Nanobody design against a TfoX/Sxy family protein from Algiphilus sp.

Target sequence: MNADLQFAQLVADQLSEWAPIRPRRMFGGVGLFREGRMFALVYDGALYFKCNAQNAAAFDAVQAPAFCYHRQGRTIALSYRQAPEAAIDDADDLRGWADHAWRAALSKSHDTN

Starting nanobody, numbered sequentially along the chain: QVKLEESGGGLVQAGGSLRLSCAASGSLSSFNGVGWFRQAPGKEREFVADIRIGDGKTYYADSVKGRFTIYRDNYKNTVYLQMNSLKPEDTAVYYCNAVDISRAREYWGQGTQVTVSS

This is the structural model for those sequences.
């Protein structure tokens, strides 16, 4: 938990010129919120960005794993995909990924998993 | 739209106990997690405890471990926070929070006041 919070704070700091980001602990991980909406999360040392049809191809190109949620005997893949490690090392690249995730978080009721 | 309603707050002497309830207008099973935050006057809102709905795993802030217990009632669409061995430092407005990761949304109740007198 504390390591994920520290990592989430690092990500928020790297994104500070893009937007104010609030890390918030939640059920074993850390959500990253902009303007009250979660666009990313950190869980078990990995960063995941919200995705939709418009940014999915970039994640597919690097075979990024989906974040999975376990619900009583089933594994449900959520519409969040693991960020490439290279994105974390470059603030401009990270902002690009975050911006697309933010746009995905703003998507209307036609969201697909 | 989901509504969360807290109850069970009040005035209690140090060493006492209270149980907070968070009732949801929709099914709790539609959330990934439900939990509690608190805010004392002049301070930022801080995490207290939450429960992961899918498997019931619980998480606590260090300041409340061993004194507070979060649990879900399987028969009542409700999450509880049992608060034992209360201290004046626990005085705050307690907010229920629910998270729906798929929709990138969180929901907050309006809060319930807990006041612990010495």

All structures and binding effects described here were computed, and none was measured.

1. Binder Ser30 went to Leu and Gly33 to Trp, both in CDR1, where they had only grazed target Arg71 and Phe27, respectively. The pair was predicted to impair binding, and the starting design remained the parent. No reliable pose emerged; an indole may have been too bulky for a site that had held no side chain.

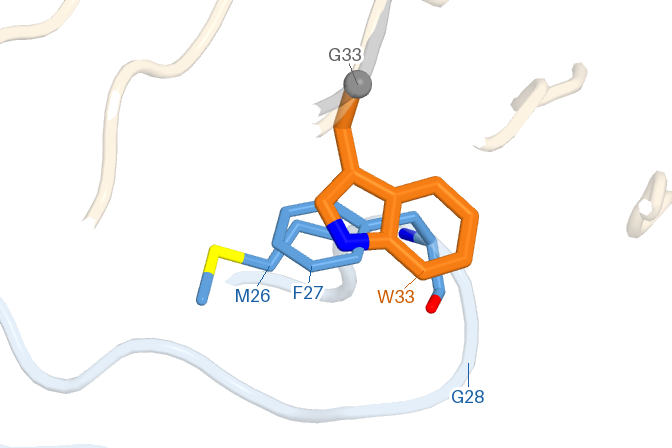
Gly33 to Trp is overlaid on the parent's pose near target Met26, Phe27 and Gly28, with the old residue gray, the new orange and the target blue. The close-ups each come from a single predicted structure, whose polar contacts are dashed; the description keeps to bonds found in a majority of the models.

2. In CDR3, Ile101 became Val and Glu106 became Tyr. Ile101 had packed against target Met26, Phe27, Met38, Leu41, Leu78 and Tyr80, while Glu106 had paired with target Arg24. The calculation disfavored the variant, which could not be placed confidently. Reduced hydrophobic filling, the missing charge, or both could have been responsible.

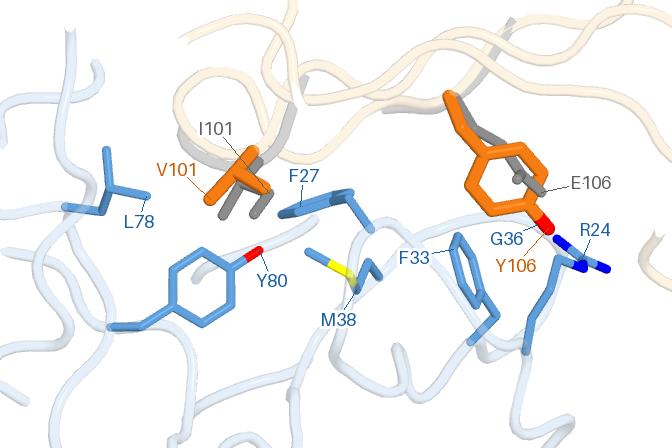
Ile101 to Val and Glu106 to Tyr are overlaid on the parent's pose by target Arg24, Phe27 and Met38.

3. Ser102 was swapped to Phe and Arg103 to Asp in CDR3. The serine backbone had hydrogen-bonded to target Lys50; the arginine had no lasting contact. This was predicted to be advantageous, and the variant became the parent. In a shifted pose, both new residues lay against target Lys108, and the Asp103 backbone bonded to target Arg37. Charge reversal plausibly suited this basic patch, though neither swap was tested alone.

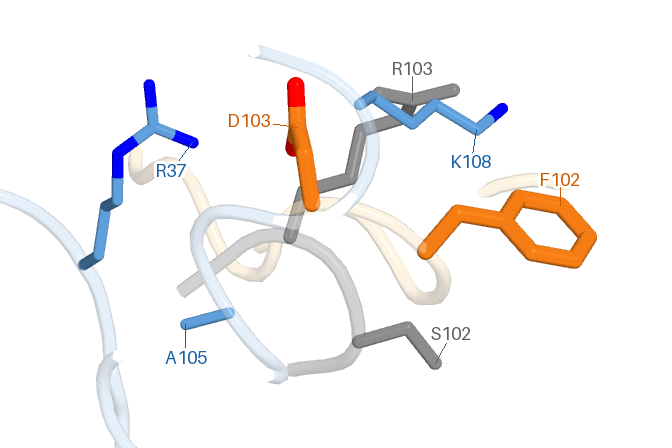
Ser102 to Phe and Arg103 to Asp appear by target Arg37 and Lys108, with the old binder overlaid on the new pose.

4. This trial combined Asp50 to Asn in CDR2 with Phe102 to Leu and Asp103 to Glu. Asp50 had bonded to the backbone of target Phe27, and the other two had touched target Lys108. The set was computed to be strongly unfavorable. Although each swap was chemically modest, no credible pose remained to show which mattered.

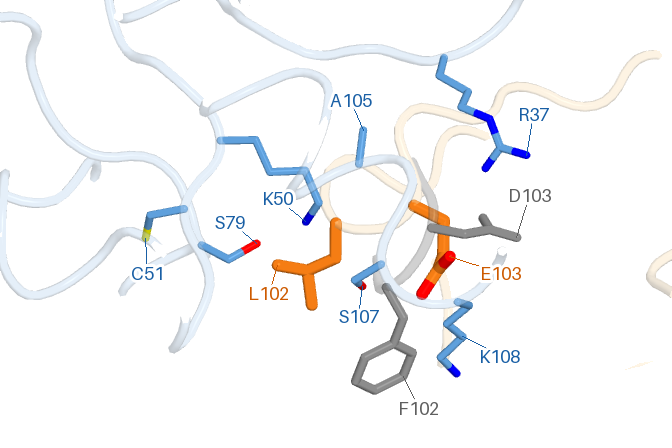
Phe102 to Leu and Asp103 to Glu are overlaid on the parent's pose near target Arg37, Lys50 and Lys108.

5. CDR2 Arg52, which rested on target Phe27 and Tyr69, changed to Lys. Tyr59, which covered target Phe27 and Gly28 and bonded to the Phe27 backbone, changed to Leu. The result was far inferior by the score and lacked a dependable pose. Removing two flat groups from beside the target's aromatic rings may have weakened packing.

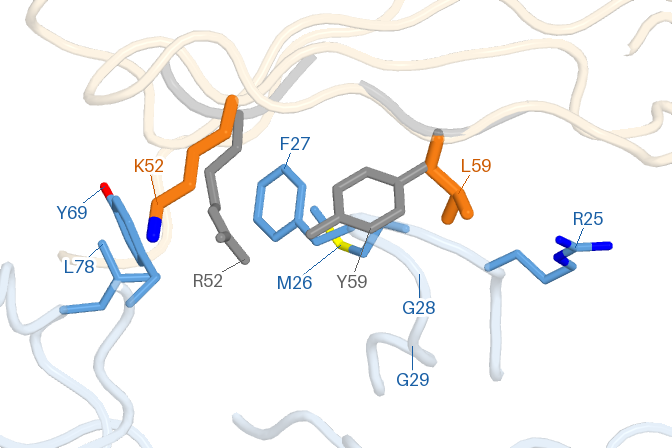
Arg52 to Lys and Tyr59 to Leu are overlaid on the parent's pose by target Phe27, Gly28 and Tyr69.

6. Asn32, a CDR1 residue lying against target Phe27, was changed to Ile. The calculation favored this swap, and it was carried forward. Ile32 kept the same partner, and binder Ile101 gained contact with target Leu78. A hydrocarbon side chain probably matched the phenyl ring better than a polar amide had.

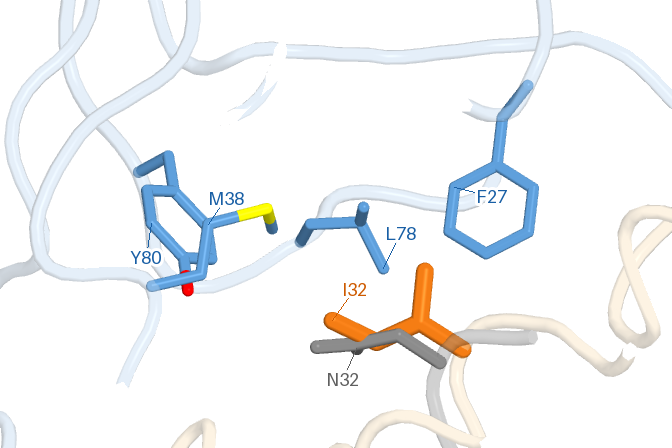
Asn32 to Ile is shown with target Phe27, Met38, Leu78 and Tyr80.

7. Gly33 went to Pro, Ile101 to Ser and Glu106 to Gly. Gly33 had brushed target Phe27, Ile101 had touched target Leu78, and Glu106 had formed salt bridges with target Arg22 and Arg24. The combination was predicted to be severely damaging and gave no trustworthy pose. It removed a hydrophobic contact and an acid while constraining the backbone, so the cause stayed unresolved.

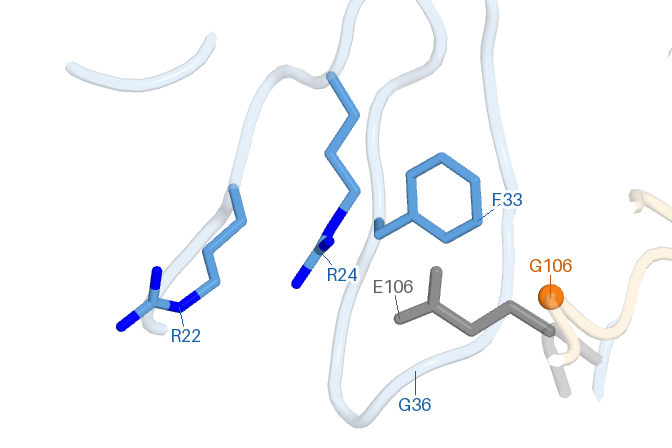
Glu106 to Gly is shown with target Arg22, Arg24, Phe33 and Gly36.

8. Tyr59, over target Phe27 and Gly28, became Trp, and CDR3 Ala104, against target Met38 and Lys50, became Tyr. Together they were predicted to improve binding, giving a new parent. Trp59 retained its partners. Tyr104 additionally reached target Tyr80 and hydrogen-bonded to target Asp111, while the backbones of binder Ser29 and Phe31 bonded to target Asn113. The phenol may have helped gather the target's C-terminal tail into the interface, though Trp59 could also have contributed.

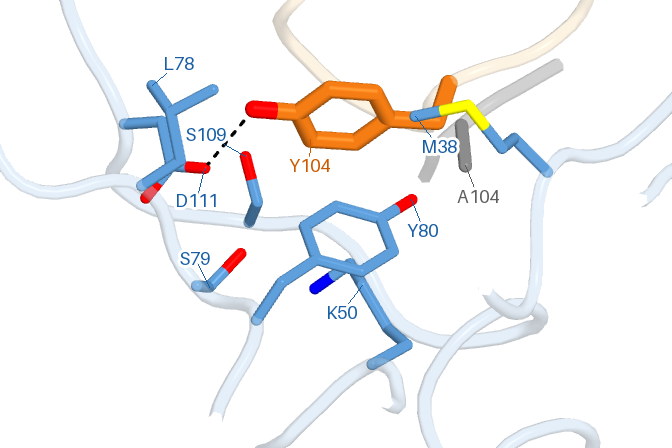
Ala104 to Tyr is shown with target Met38, Lys50, Tyr80 and Asp111.

9. Ile101 alone was swapped to Leu. It had lain along target Asp111, Thr112 and Asn113, with a backbone bond to target Ser109. The calculation heavily disfavored the change. Leu101 only skimmed target Leu78 and His110, and binder Phe31 and Phe102 lost their bonds to the tail. Since the two residues are isomers, isoleucine's branching near the backbone seemed to matter.

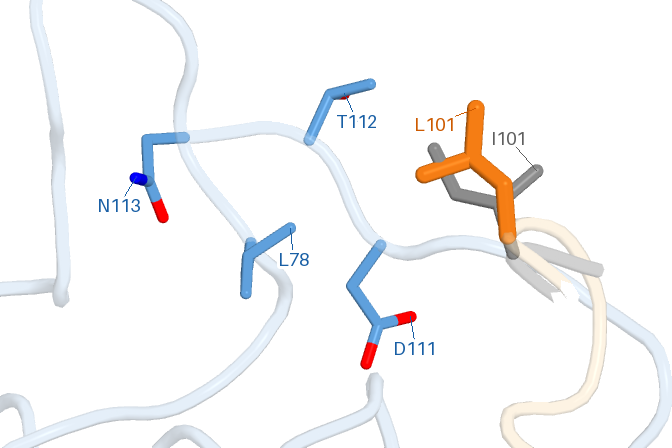
Ile101 to Leu is shown with target Leu78, Asp111, Thr112 and Asn113.

10. Three CDR2 swaps came together: Arg52 to Met, Asp55 to Leu and Gly56 to Asp. The first two positions had touched target Tyr69, and Gly56 had no regular partner. The variant was superior by the score and replaced the parent. Met52 added target Ile76; Leu55 spread across target Tyr69, His70, Arg71, Arg74 and Ile76; and the backbones of Leu55 and Asp56 bonded to target Arg71. Nonpolar side chains likely suited the ring and aliphatic surfaces of these strands, although credit could not be divided.

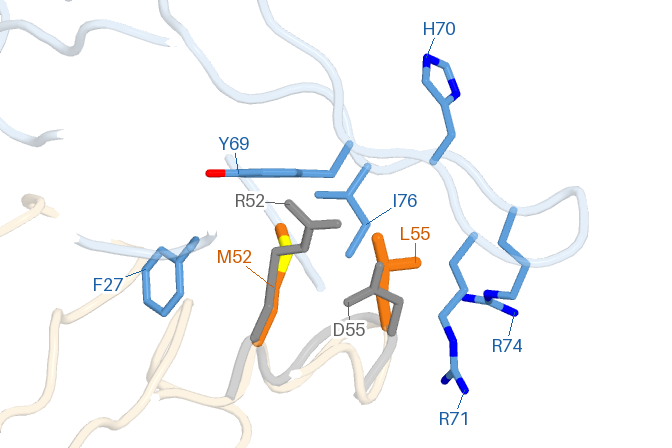
Asp55 to Leu and Arg52 to Met are shown with target Tyr69, His70, Arg71, Arg74 and Ile76.

11. Asp50 changed to Thr and its neighbor Ile51 to Ser. Asp50 had contacted target Met26 and Phe27, including the latter's backbone, which Ile51 scarcely approached. Binding was predicted to be greatly impaired. Thr50 retained only target Met26, and Ser51 had no stable partner. The lost hydrogen bond offered one explanation; Ser51 might also have loosened the nanobody's own core.

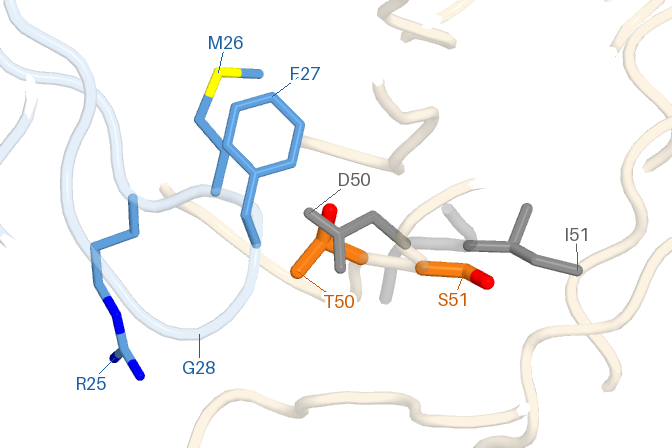
Asp50 to Thr and Ile51 to Ser are shown with target Arg25, Met26 and Phe27.

12. Asp50, with those same contacts on target Met26 and Phe27, was next swapped to His by itself. This was computed to be unfavorable. His50 preserved the packing and the hydrogen bond, so local contacts did not explain the result. Farther away, binder Leu55 lost its bond to target Arg71, and Ile101 its bond to target Ser109.

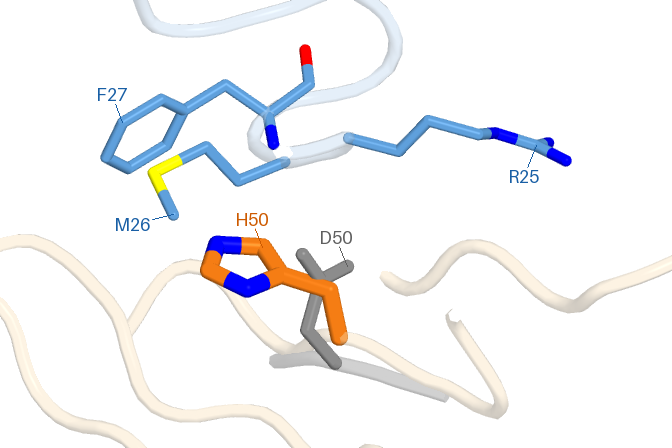
Asp50 to His is shown with target Arg25, Met26 and Phe27.

13. Tyr104 went to Ile. The tyrosine had spanned target Met38, Lys50, Tyr80, Ser109 and Asp111, hydrogen-bonding to the last. The swap was predicted to be highly damaging. Ile104 kept the backbone pairing with target Met38 but missed Tyr80 and the tail, and both CDR1 bonds to target Asn113 disappeared. Hydrophobicity apparently could not substitute for the phenol's reach and hydroxyl.

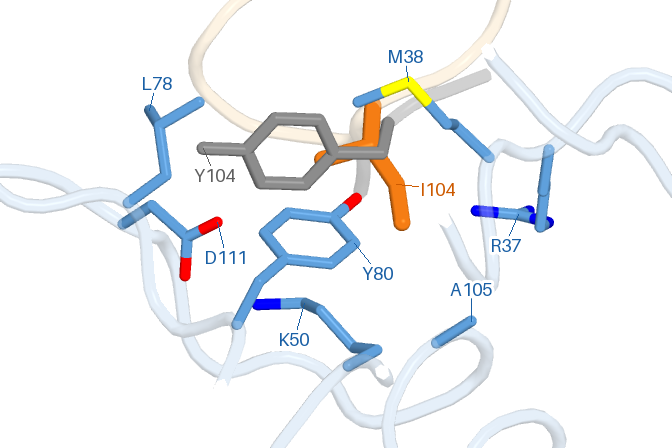
Tyr104 to Ile is shown with target Met38, Lys50, Tyr80 and Asp111.

14. Asp50, bonded to the target Phe27 backbone, became Lys, and Asp103, by now salt-bridged to target Arg37, became Tyr. The design was much inferior by the score, and its placement was uncertain. Losing two acids and adding a base probably suited this arginine-rich surface poorly.

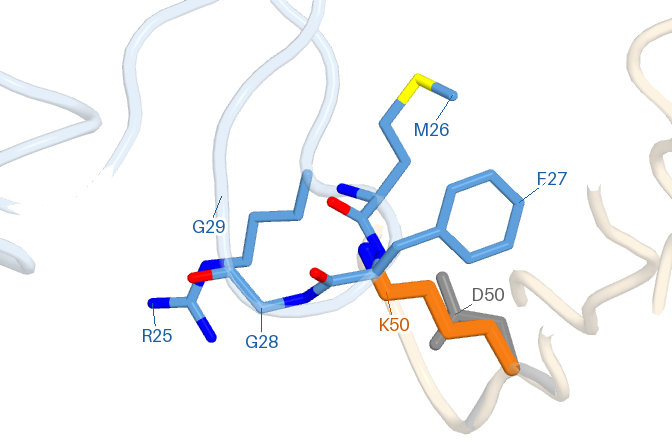
Asp50 to Lys is overlaid on the parent's pose near target Arg25, Met26 and Phe27.

15. In CDR2, Ile51 was changed to Leu and Gly54 to Thr. Ile51 had marginal contact with target Phe27, and the Gly54 backbone had bonded to target Asn113. The pair was strongly disfavored by the calculation. Leu51 stayed peripheral, Thr54 merely grazed target Arg74, and the bonds to target Asn113 from CDR1 and position 54 vanished. A side chain there may have distorted the loop.

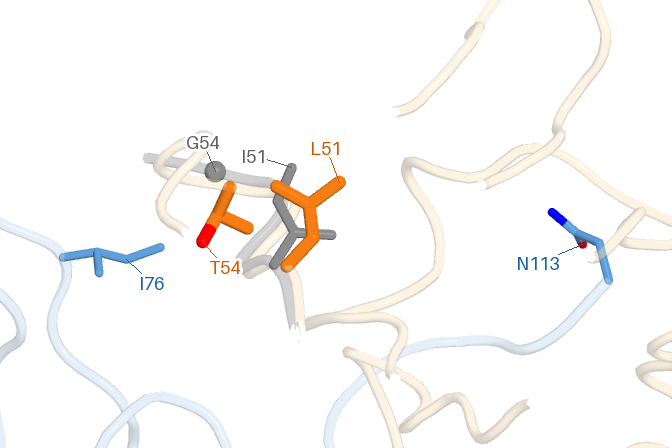
Gly54 to Thr and Ile51 to Leu are shown with target Ile76 and Asn113.

16. Gly54, the backbone partner of target Asn113, was swapped to Ala alone. This was predicted to impair binding. Ala54 hardly reached target Ile76, and the same bonds to the tail were lost. Even a methyl group seemed enough to crowd the site or oppose a turn that needed glycine.

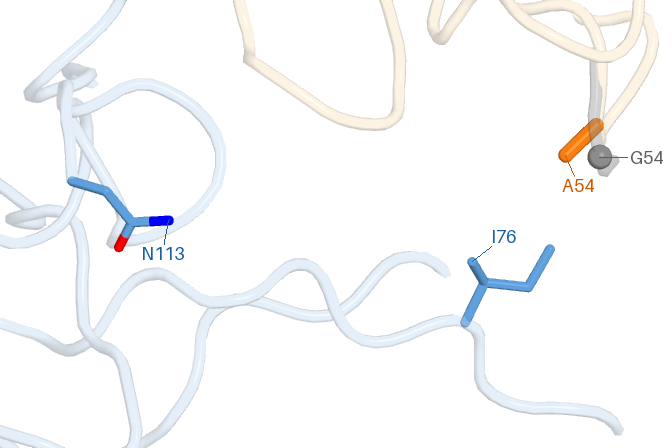
Gly54 to Ala is shown with target Ile76 and Asn113.

17. Leu55 went to Gln alongside Tyr104 to Ile. Leu55 had covered the target's Tyr69 to Ile76 region, and Tyr104 had bridged target Met38 and Asp111. The outcome was computed to be very unfavorable. The pose moved, leaving Gln55 on target His70 only and Ile104 on target Met38 and Tyr80. Because Ile104 had already fared badly alone, the cost of Gln55 remained unclear.

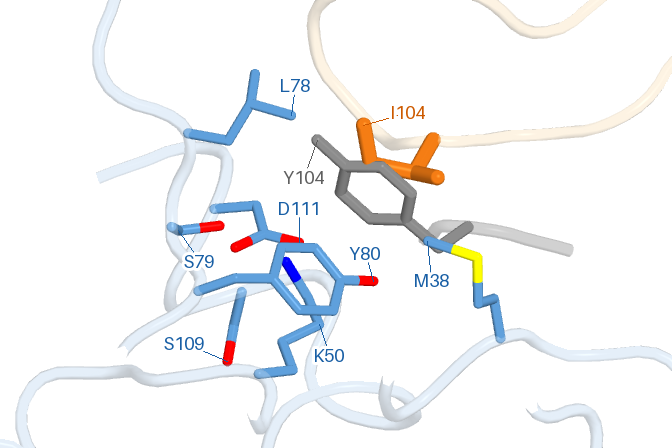
Tyr104 to Ile is shown with target Met38, Tyr80, Ser109 and Asp111.

18. Met52 became Asp, Phe102 became Ser and Asp103 became Glu. Their respective target partners had been Tyr69 and Ile76, the Ser109 backbone, and Arg37. These swaps were predicted to be very damaging. Glu103 kept the salt bridge and Asp52 bonded to target Tyr69, but the pose shifted, Ser102 lost the backbone pairing, and binder Asp50 released target Phe27. Trading two hydrophobic residues for polar ones was a plausible cause.

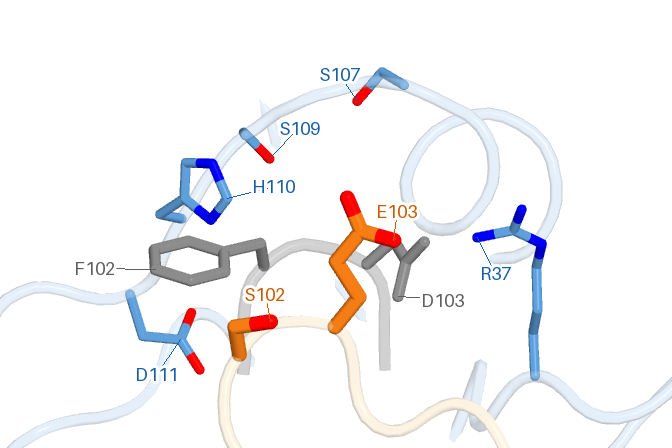
Asp103 to Glu and Phe102 to Ser are shown with target Arg37, Ser109 and His110.

The best design came from trial 10 and carried Ile32, Met52, Leu55, Asp56, Trp59, Phe102, Asp103 and Tyr104. It was far superior to the start by the score, with a confidently predicted interface.

Final sequence: QVKLEESGGGLVQAGGSLRLSCAASGSLSSFIGVGWFRQAPGKEREFVADIMIGLDKTWYADSVKGRFTIYRDNYKNTVYLQMNSLKPEDTAVYYCNAVDIFDYREYWGQGTQVTVSS

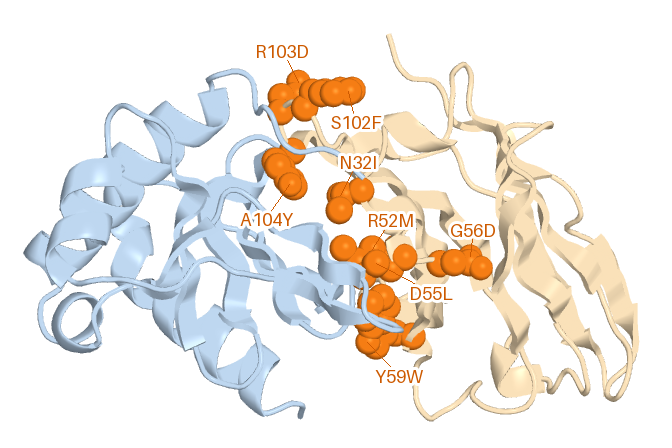
The final complex shows the target in pale blue and the binder in pale orange, with side chains that differ from the start as orange spheres.

The predictions favored nonpolar cover for the target's exposed rings: binder Ile32 and Trp59 around target Phe27, and Met52 and Leu55 across target Tyr69 and Ile76. They also favored acids at binder positions 50, 103 and 106, facing the target's Phe27 backbone, Arg37 and Arg24, respectively. Of these preferences, only Ile32 and Asp50 were supported by single swaps. Framework Phe37, Phe47 and Trp108, never varied, lay against target Arg24 and Arg25.

The clearest predicted requirements were isoleucine at binder position 101, a long hydrogen-bonding aromatic at 104 and glycine at 54. These, with the Phe102 backbone, held the target's tail from Ser109 to Asn113, although a chain end may be more mobile than modelled. The calculations argued against adding a side chain at 54, altering the branching at 101, shortening 104 or giving up the acids, and neither variant that replaced binder Gly33 was favored.